Student: What is the target, and where does the binder sit?

Tutor: It is a flavin mononucleotide-binding protein. The site spans a helix and neighbouring strands and loops, and a minibinder lies against it with its first and third helices.

Student: Here is the target sequence: MTDLTTSAIERVLRNNYLGHLAYLWQGKPYLIPITYYFDPADNTIVSYTSDGHKINAMRNNNSVTVQVEEIQSMFNWESAMVHGTFEELEGNIAKQKLHLFTEGVKSIIRRKERREVEFINEFSSKLYERGNPIVYQVKILEISGKRRET

And here is the starting binder: NEKIEEAFEIIEKSLDIIIELLDNPDLTPEQRREYRRQLEQYLDQVERLIEEVEEEGDEDVEGVIEVLKQLMFMVRFLMAFVFRDDDNQ

Here is the predicted structure of the unmutated complex.
């Protein structure tokens, strides 16, 4: 098991749109699935939510972690971790970032479908959000990553 | 699996419509309603394709089905964002 280089971490982030967000509320860590887009120009991760309780937690403590993985088997995988700060987006900036998100995710889907990439990641299908749609980003402060190969 | 490939194509077409809506603030309310109906039809098609694949019972595609379900949630969020002010007209 070895550390990923910065370029390998960024490749994992760039090639995926599914991951997990960790945040703190009332002294407890929470971990939830997200759809995201890595914006390399701004060094941010763009995402969204309609869950007002999650938003309130991240407004109270903006320290967050995003984890993204590519798992082929228990002996062949890569994992990227991002530490950064939550920033809620509004107005024209939110619209611009959501446009970038939508274009980016579309591009990733087209690449993966054309190559018949295996999907090993499983997310709970019971995630349900109610509330006003909010666009946010994570301003990246630190990245790290691990790899296992045989 | 042809049904899985079709579902991803429909998701991609749905994202094309979302991009069109984001890029064109001058669309008429009637044009926006037609895009909204088309997006709803696309999501219904993806849902039916997922159900058909689930009925085939192939364990090897369970991971892909969960990805498609997350992408459907993504499209529903994008629709909620893009259309959030239309019902207040």
């Amino acid at each position: 098991m070895t550390d990923l280089t910065t370029s390998a971490i960024e490749r994992v982030l760039r090639n995926n749109y599914l991951g997990h967000l960790a945040y703190l509320w009332q002294g407890k860590p929470y971990l939830i699935p997200i759809t995201y887009y890595f914006d390399p120009a701004d060094n941010t991760i763009v995402s969204y939510t309609s869950d007002g309780h999650k938003i309130n937690a991240m407004r109270n403590n903006n320290s967050v972690t995003v984890q993204v993985e590519e798992i082929q088997s228990m002996f062949n995988w890569e994992s990227a971790m991002v530490h950064g700060t939550f920033e809620e987006l509004e107005g024209n900036i939110a619209k611009q970032k959501l446009h970038l998100f939508t274009e980016g995710v579309k591009s990733i889907i087209r690449r993966k479908e054309r190559r018949e990439v295996e999907f090993i990641n499983e997310f709970s299908s019971k995630l349900y959000e109610r509330g006003n749609p909010i666009v946010y980003q994570v301003k990246i402060l630190e990245i790290s990553g691990k790899r296992r190969e045989t | 699996n042809e049904k899985i490939e079709e579902a991803f194509e429909i998701i991609e077409k749905s994202l094309d419509i979302i991009i069109e809506l984001l890029d064109n603030p001058d669309l008429t309310p009637e044009q926006r309603r037609e895009y909204r109906r088309q997006l709803e039809q696309y999501l219904d098609q993806v849902e039916r394709l997922i159900e058909e694949v689930e009925e085939e019972g192939d364990e090897d595609v369970e991971g892909v089905i969960e990805v498609l379900k997350q992408l459907m949630f993504m499209v529903r969020f994008l629709m909620a964002f893009v259309f959030r002010d239309d019902d207040n007209q």

Tutor: Every structure and binding outcome here is computed, not measured. Replacements are always in the binder, and their contact partners belong to the target. Each mutant is built on and compared with the best design so far, the template.

Student: What do E5D, L22K and V64I do to binding? Binder E5 grazes target E113, L22 rests on H99, and V64 on F119.

Tutor: They greatly weaken predicted binding, and no reliable pose emerges. Lysine may be unwelcome near target K95 and L98, but any of the replacements could be responsible.

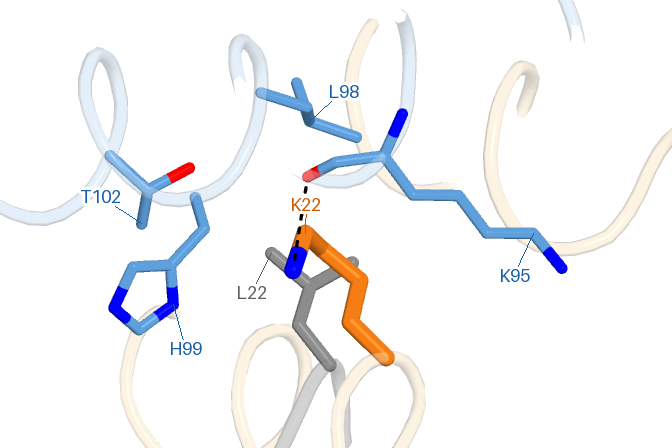
L22K is shown with target K95, L98, H99 and T102, with the old side chain gray, the new one orange and the target's residues blue. The close-ups each come from a single predicted structure, whose polar contacts are dashed; some don't hold up in repeat predictions, and the text doesn't count them.

Student: Binder L78 lies against target L98, while R84 has no lasting partner. What consequence do L78N and R84L have?

Tutor: Predicted binding becomes much weaker. N78 still meets L98 and hydrogen-bonds to T102, while L84 stays unengaged. That bond may not repay the cost of putting an amide in a greasy spot.

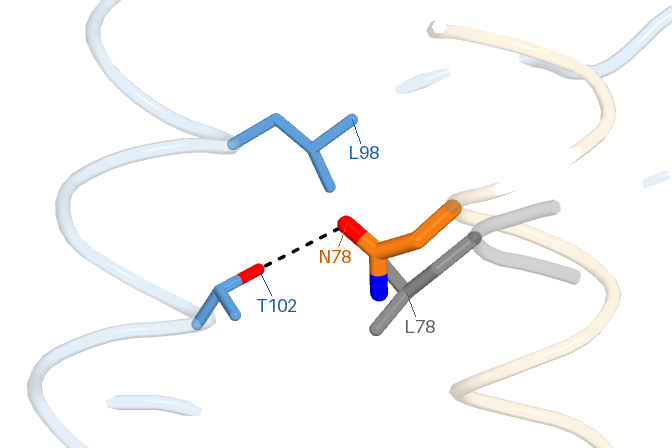
L78N is shown with target L98 and T102.

Student: Are D16Q, D23H and L71F expected to enhance or reduce affinity? D16 forms a salt bridge with target K106, D23 hydrogen-bonds to H99, and L71 touches Y17 and I109.

Tutor: They are expected to reduce it sharply. Q16 trades the salt bridge for a hydrogen bond, H23 keeps H99, and F71 adds V105, but the pose shifts. Lost charge or added bulk could explain it.

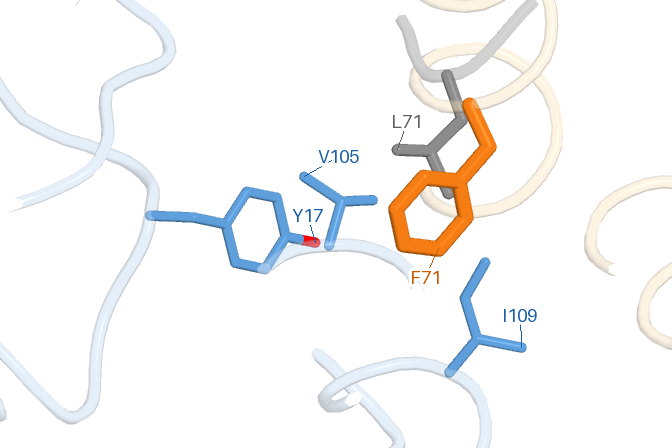
L71F is shown with target Y17, V105 and I109.

Student: Does D16K alone, at that salt bridge with target K106, improve on the template?

Tutor: No, predicted binding declines steeply. K16 lies against K106 and brings its positive charge near R110. Attraction has probably turned into repulsion.

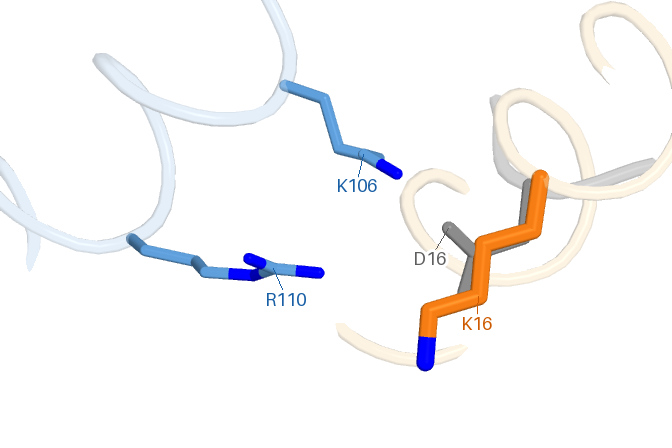
D16K is shown with target K106 and R110.

Student: Binder I19 nestles among target T102, E103 and K106. How does I19Y affect recognition?

Tutor: Modelled recognition suffers badly. Y19 hydrogen-bonds to H99 and retains E103, but leaves T102 and K106. The ring seems too large to sit where the isoleucine does.

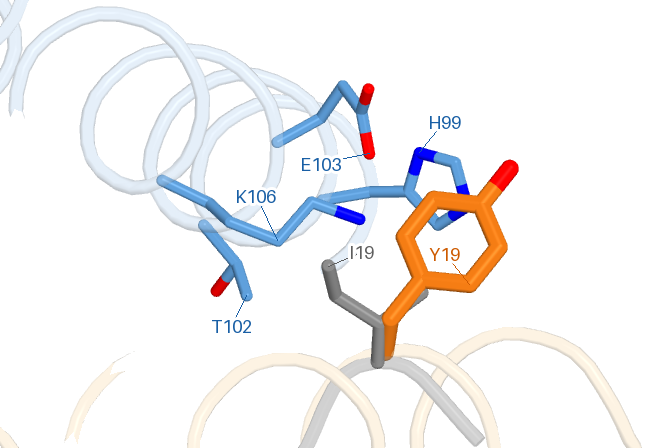
I19Y is shown with target H99, T102, E103 and K106.

Student: Q70 touches target F123 and hydrogen-bonds to the backbone of S124. What does Q70H do?

Tutor: It strengthens predicted binding, so this mutant becomes the template. H70 contacts L18, F123 and L127 and hydrogen-bonds to T35, while binder E66 and K69 engage target S125. Histidine probably suits this mixed surface because its ring can both pack and hydrogen-bond.

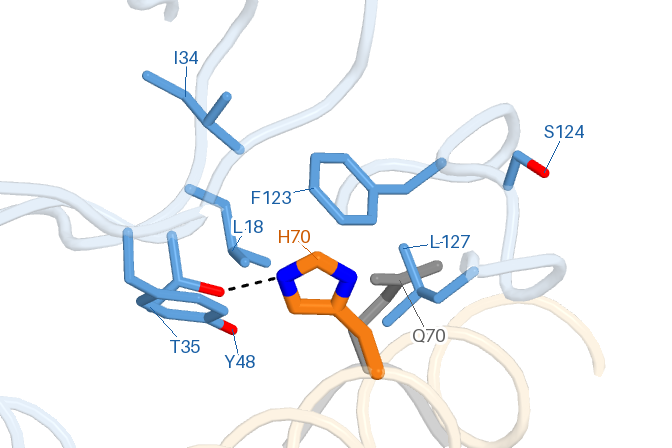
Q70H is shown with target L18, T35, F123, S124 and L127.

Student: What follows from L22R and G63N? L22 now contacts target K95 and H99, and G63 brushes F119 and I120.

Tutor: Predicted binding becomes far weaker, with no dependable pose. Again a positive charge at 22 accompanies failure, possibly through repulsion from K95, though asparagine could also crowd the glycine's space.

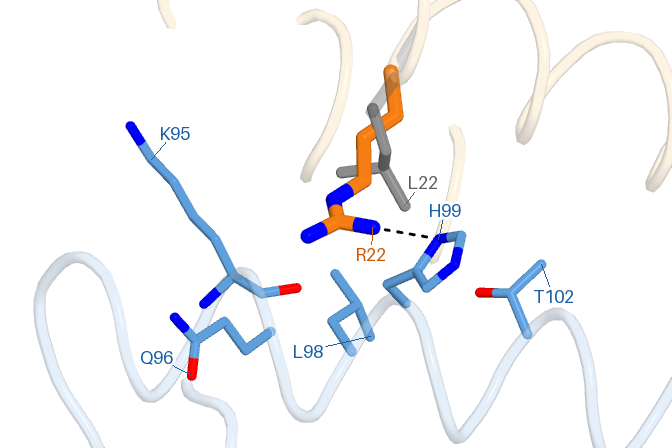
L22R is shown with target K95, L98 and H99.

Student: Binder V67 rests on target L18, and F73 on L127 and E129. Should V67W and F73M raise or lower affinity?

Tutor: Neither is expected, so the template stays. W67 reaches Y17, I108 and I120, and M73 meets Y128. There appears to be room for a large hydrophobic group at 67, although the replacements might offset each other.

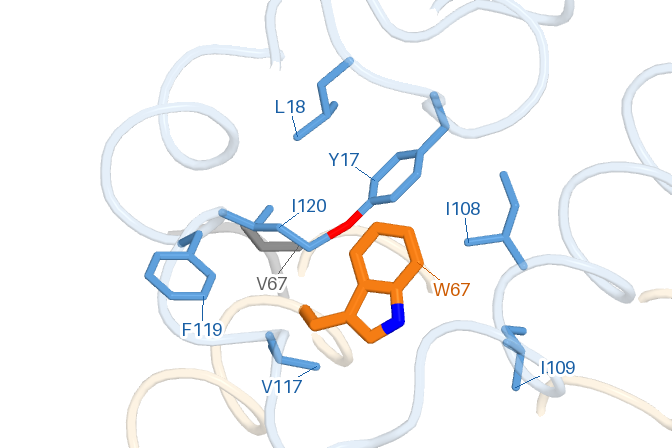
V67W is shown with target Y17, L18, I108 and I120.

Student: K69 touches target S125, and L78 touches L98. Do K69E and L78F bind better than the template?

Tutor: No, predicted binding falls a long way. E69 loses its partner, while F78 adds Y48 and F101, and contacts along the binder's first helix rearrange. The ring may wedge the partners apart, but K69E could contribute too.

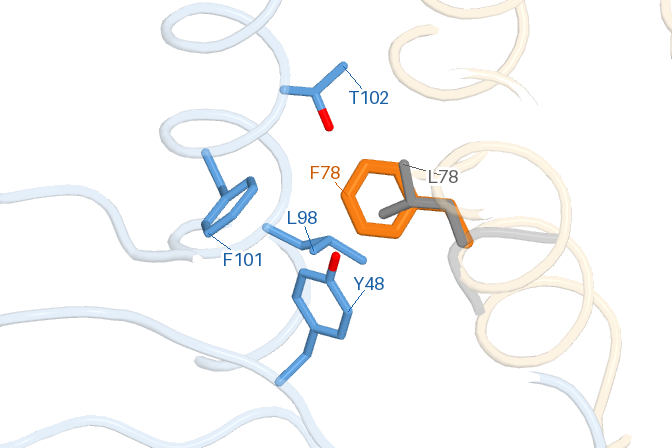
L78F is shown with target Y48, L98 and F101.

Student: How does recognition respond to V67T, where valine leans on target L18?

Tutor: It suffers in the prediction. T67 only skims Y17 and L18, and binder E66 loses its hydrogen bonds to S125. Threonine is about the size of valine, so its polarity is the likely problem.

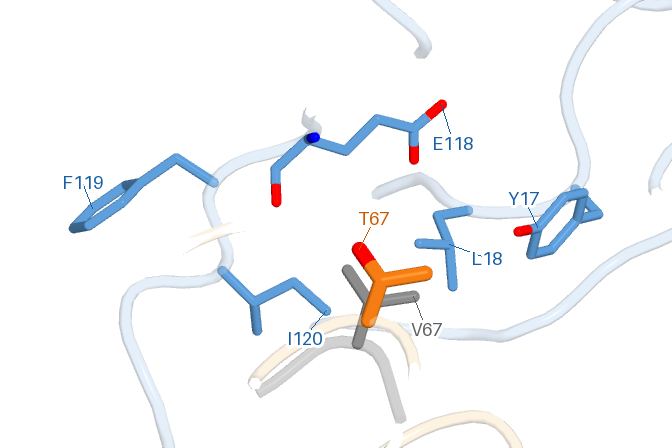
V67T is shown with target Y17 and L18.

Student: A80 hardly reaches target P133, while F81 contacts K95, L98, P133 and V135. What do A80I and F81Y do?

Tutor: They strengthen predicted binding, and both enter the template. I80 now packs against P133, and Y81 keeps L98, P133 and V135. Fuller coverage of the proline is a plausible reason, but neither replacement can be credited alone.

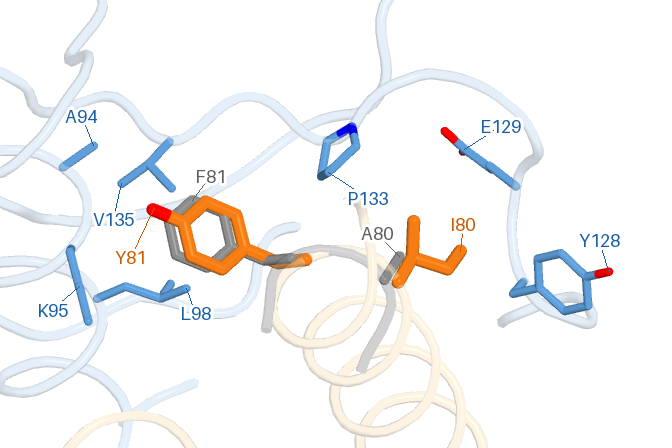
F81Y and A80I are shown with target K95, L98, P133 and V135.

Student: What is the consequence of E12K, E66N and H70L? E12 forms a salt bridge with target R110, E66 hydrogen-bonds to the S125 backbone, and H70 contacts L18 in this template.

Tutor: Predicted binding becomes much weaker. K12 lies against I109 and R110, N66 just grazes V117, and L70 keeps L18. A positive charge beside R110 may hurt, as may losing the polar groups of E66 or H70.

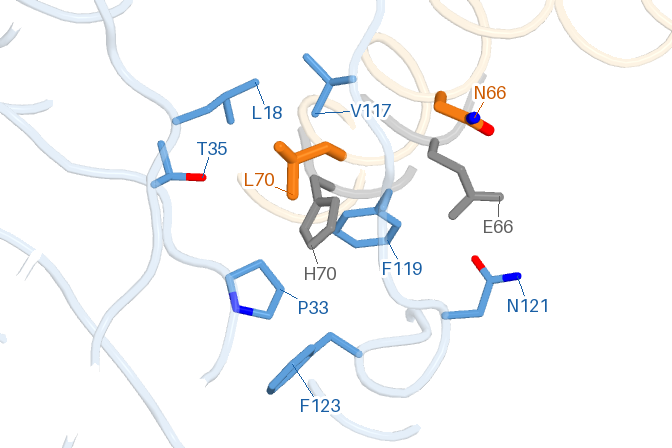
H70L and E66N are shown with target L18, T35, V117 and F123.

Student: D23 hydrogen-bonds to target H99, V64 brushes V117, and F77 covers Y48 and P133. Are D23L, V64R and F77L expected to help or harm affinity?

Tutor: They are expected to harm it greatly. L23 touches H99 without the hydrogen bond, R64 scarcely reaches E113, and L77 keeps only Y48. The lost bond and reduced packing are both suspects.

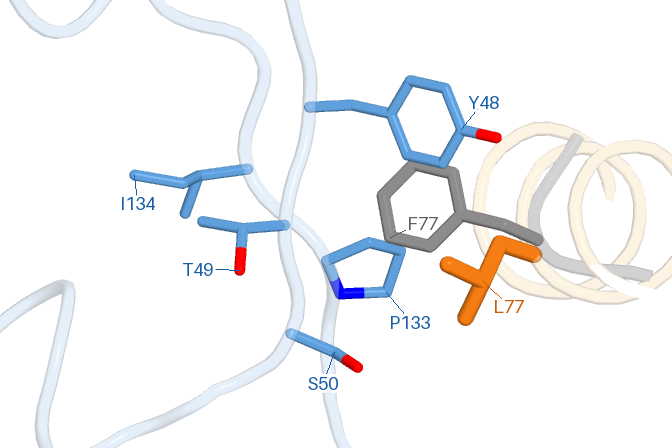
F77L is shown with target Y48 and P133.

Student: Do I19L and E62R improve on the template? I19 still sits among target T102, E103 and K106, and E62 has no regular partner.

Tutor: No, predicted binding is on a par, and the template is unchanged. L19 keeps those contacts and adds H99, while R62 remains unengaged. Unlike tyrosine, leucine seems compact enough to fit.

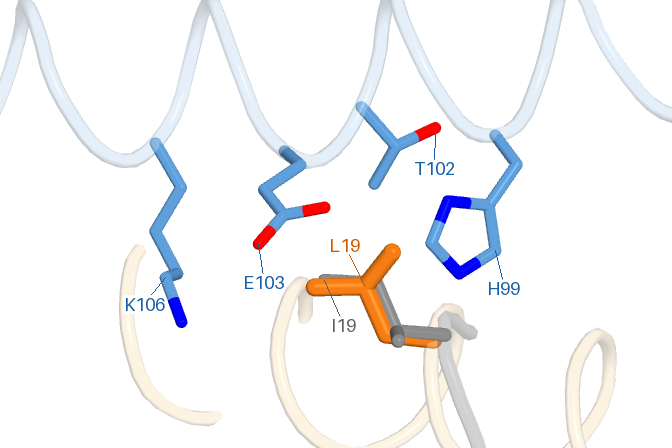
I19L is shown with target H99, T102, E103 and K106.

Student: How is recognition affected when I19L comes with E12V and F73N? E12 pairs with target R110, and F73 now touches Y48, Y128 and E129.

Tutor: Modelled recognition improves, and all three join the template. V12 packs against K106, I109 and R110, L19 again adds H99, and N73 largely withdraws. Since I19L brings no gain alongside E62R, the other replacements may matter more. Valine might exchange an exposed salt bridge for useful nonpolar contact.

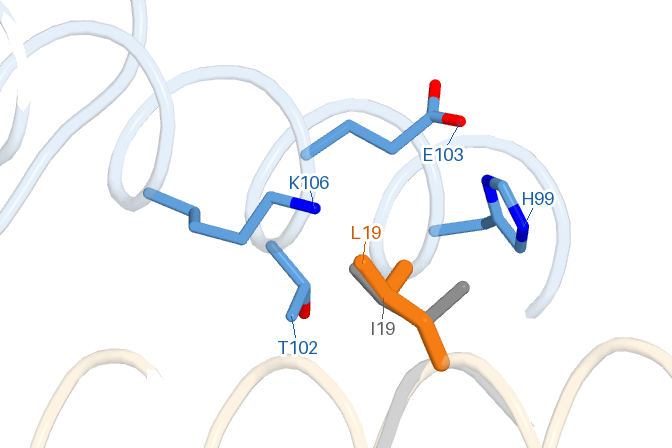
I19L is shown in this mutant with target H99, T102, E103 and K106.

Student: L19 spans target H99, T102, E103 and K106, and Y81 contacts L98 and V135. What do L19Y and Y81M do?

Tutor: They weaken predicted binding severely. Y19 again abandons T102 and K106, M81 swaps V135 for P133, and binder L78 loses L98. Tyrosine at 19 probably misfits as before, which leaves methionine's effect uncertain.

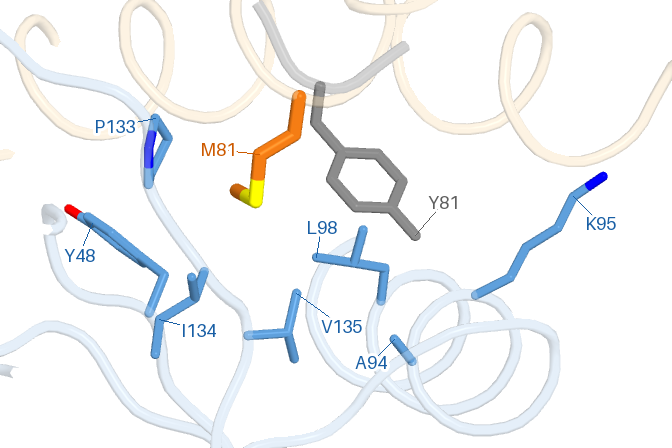
Y81M is shown with target L98, P133 and V135.

Student: What results from D16Y, I18K and I80V? Binder D16 bridges target K106 and R110, binder I18 touches T102, and I80 touches P133.

Tutor: Predicted binding becomes far weaker, and the model finds no trustworthy pose. Removing the acid and adding a lysine near that basic patch is a likely cause, though the smaller valine could contribute.

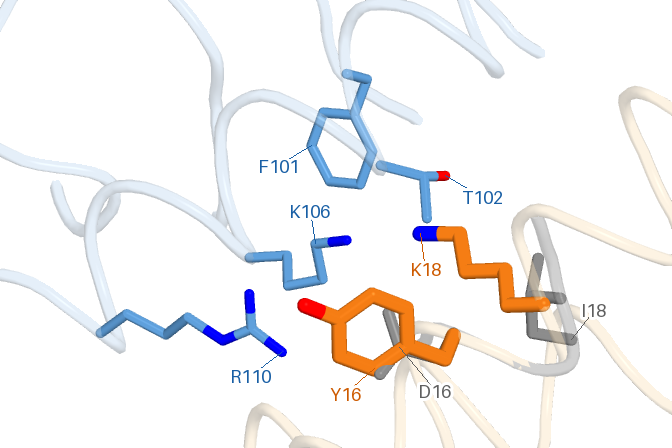
D16Y and I18K are shown with target F101, T102, K106 and R110, with the mutant laid onto the template's pose.

Student: F77 lies on target Y48 and P133, and I80 on P133. Are F77I and I80L expected to enhance or reduce affinity?

Tutor: They are expected to do neither, so the template stands. I77 keeps Y48, and L80 covers P133. An aromatic ring at 77 therefore looks dispensable, which suggests that the earlier loss with F77L may owe more to its companion replacements.

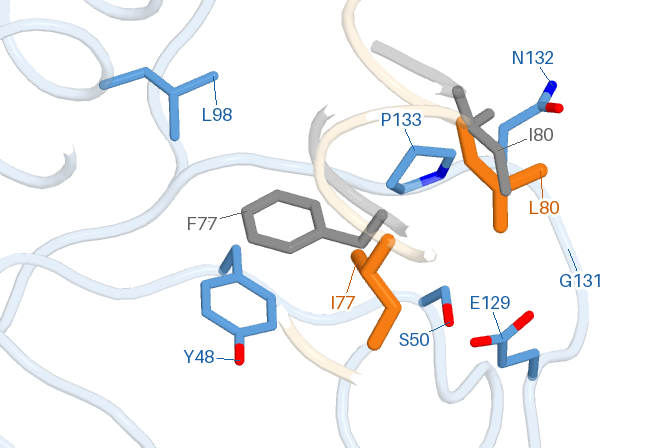
F77I and I80L are shown with target Y48 and P133.

Student: Which design is best overall?

Tutor: The one carrying E12V, I19L, Q70H, F73N, A80I and F81Y. Its predicted binding is far better than the starting binder's, and its interface is modelled with confidence. Its sequence is: NEKIEEAFEIIVKSLDIILELLDNPDLTPEQRREYRRQLEQYLDQVERLIEEVEEEGDEDVEGVIEVLKHLMNMVRFLMIYVFRDDDNQ

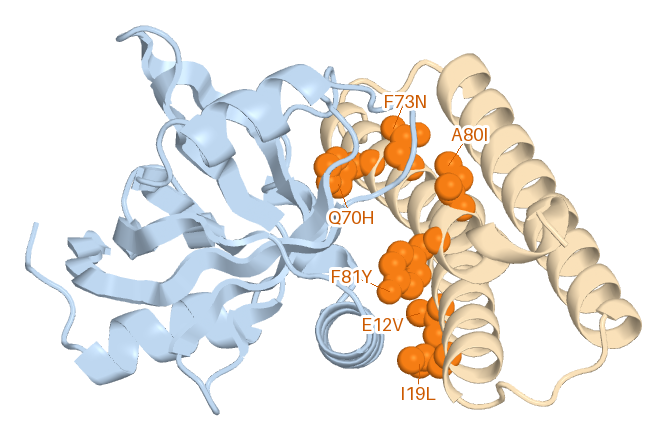
The final complex is shown with the target pale blue, the binder pale orange, and side chains that differ from the start as orange spheres.

Student: What does this target want from a binder?

Tutor: On the binder's first helix, the predictions favor an acid at 16 facing target K106 and R110, and leucine or isoleucine at 19 against T102 and K106. The best design surrounds these with nonpolar V12, L15, I18 and L22, and keeps D23 to hydrogen-bond with H99.

On the third helix, they favor a hydrophobic side chain at 67 and histidine at 70, beside target T35 and F123. Binder L71, M74 and L78 cover the hydrophobic patch around target Y17, F101, V105 and L98, although M74 is never varied. Sizeable nonpolar groups at 77 and 80 suit Y48 and P133, with tyrosine at 81 against L98 and V135.

The clearest things the predictions disfavor are lysine at 16, tyrosine at 19 and threonine at 67. Positive charges at 12, 18 or 22, phenylalanine at 71 or 78, and asparagine at 78 also look risky, though each appears only alongside other replacements.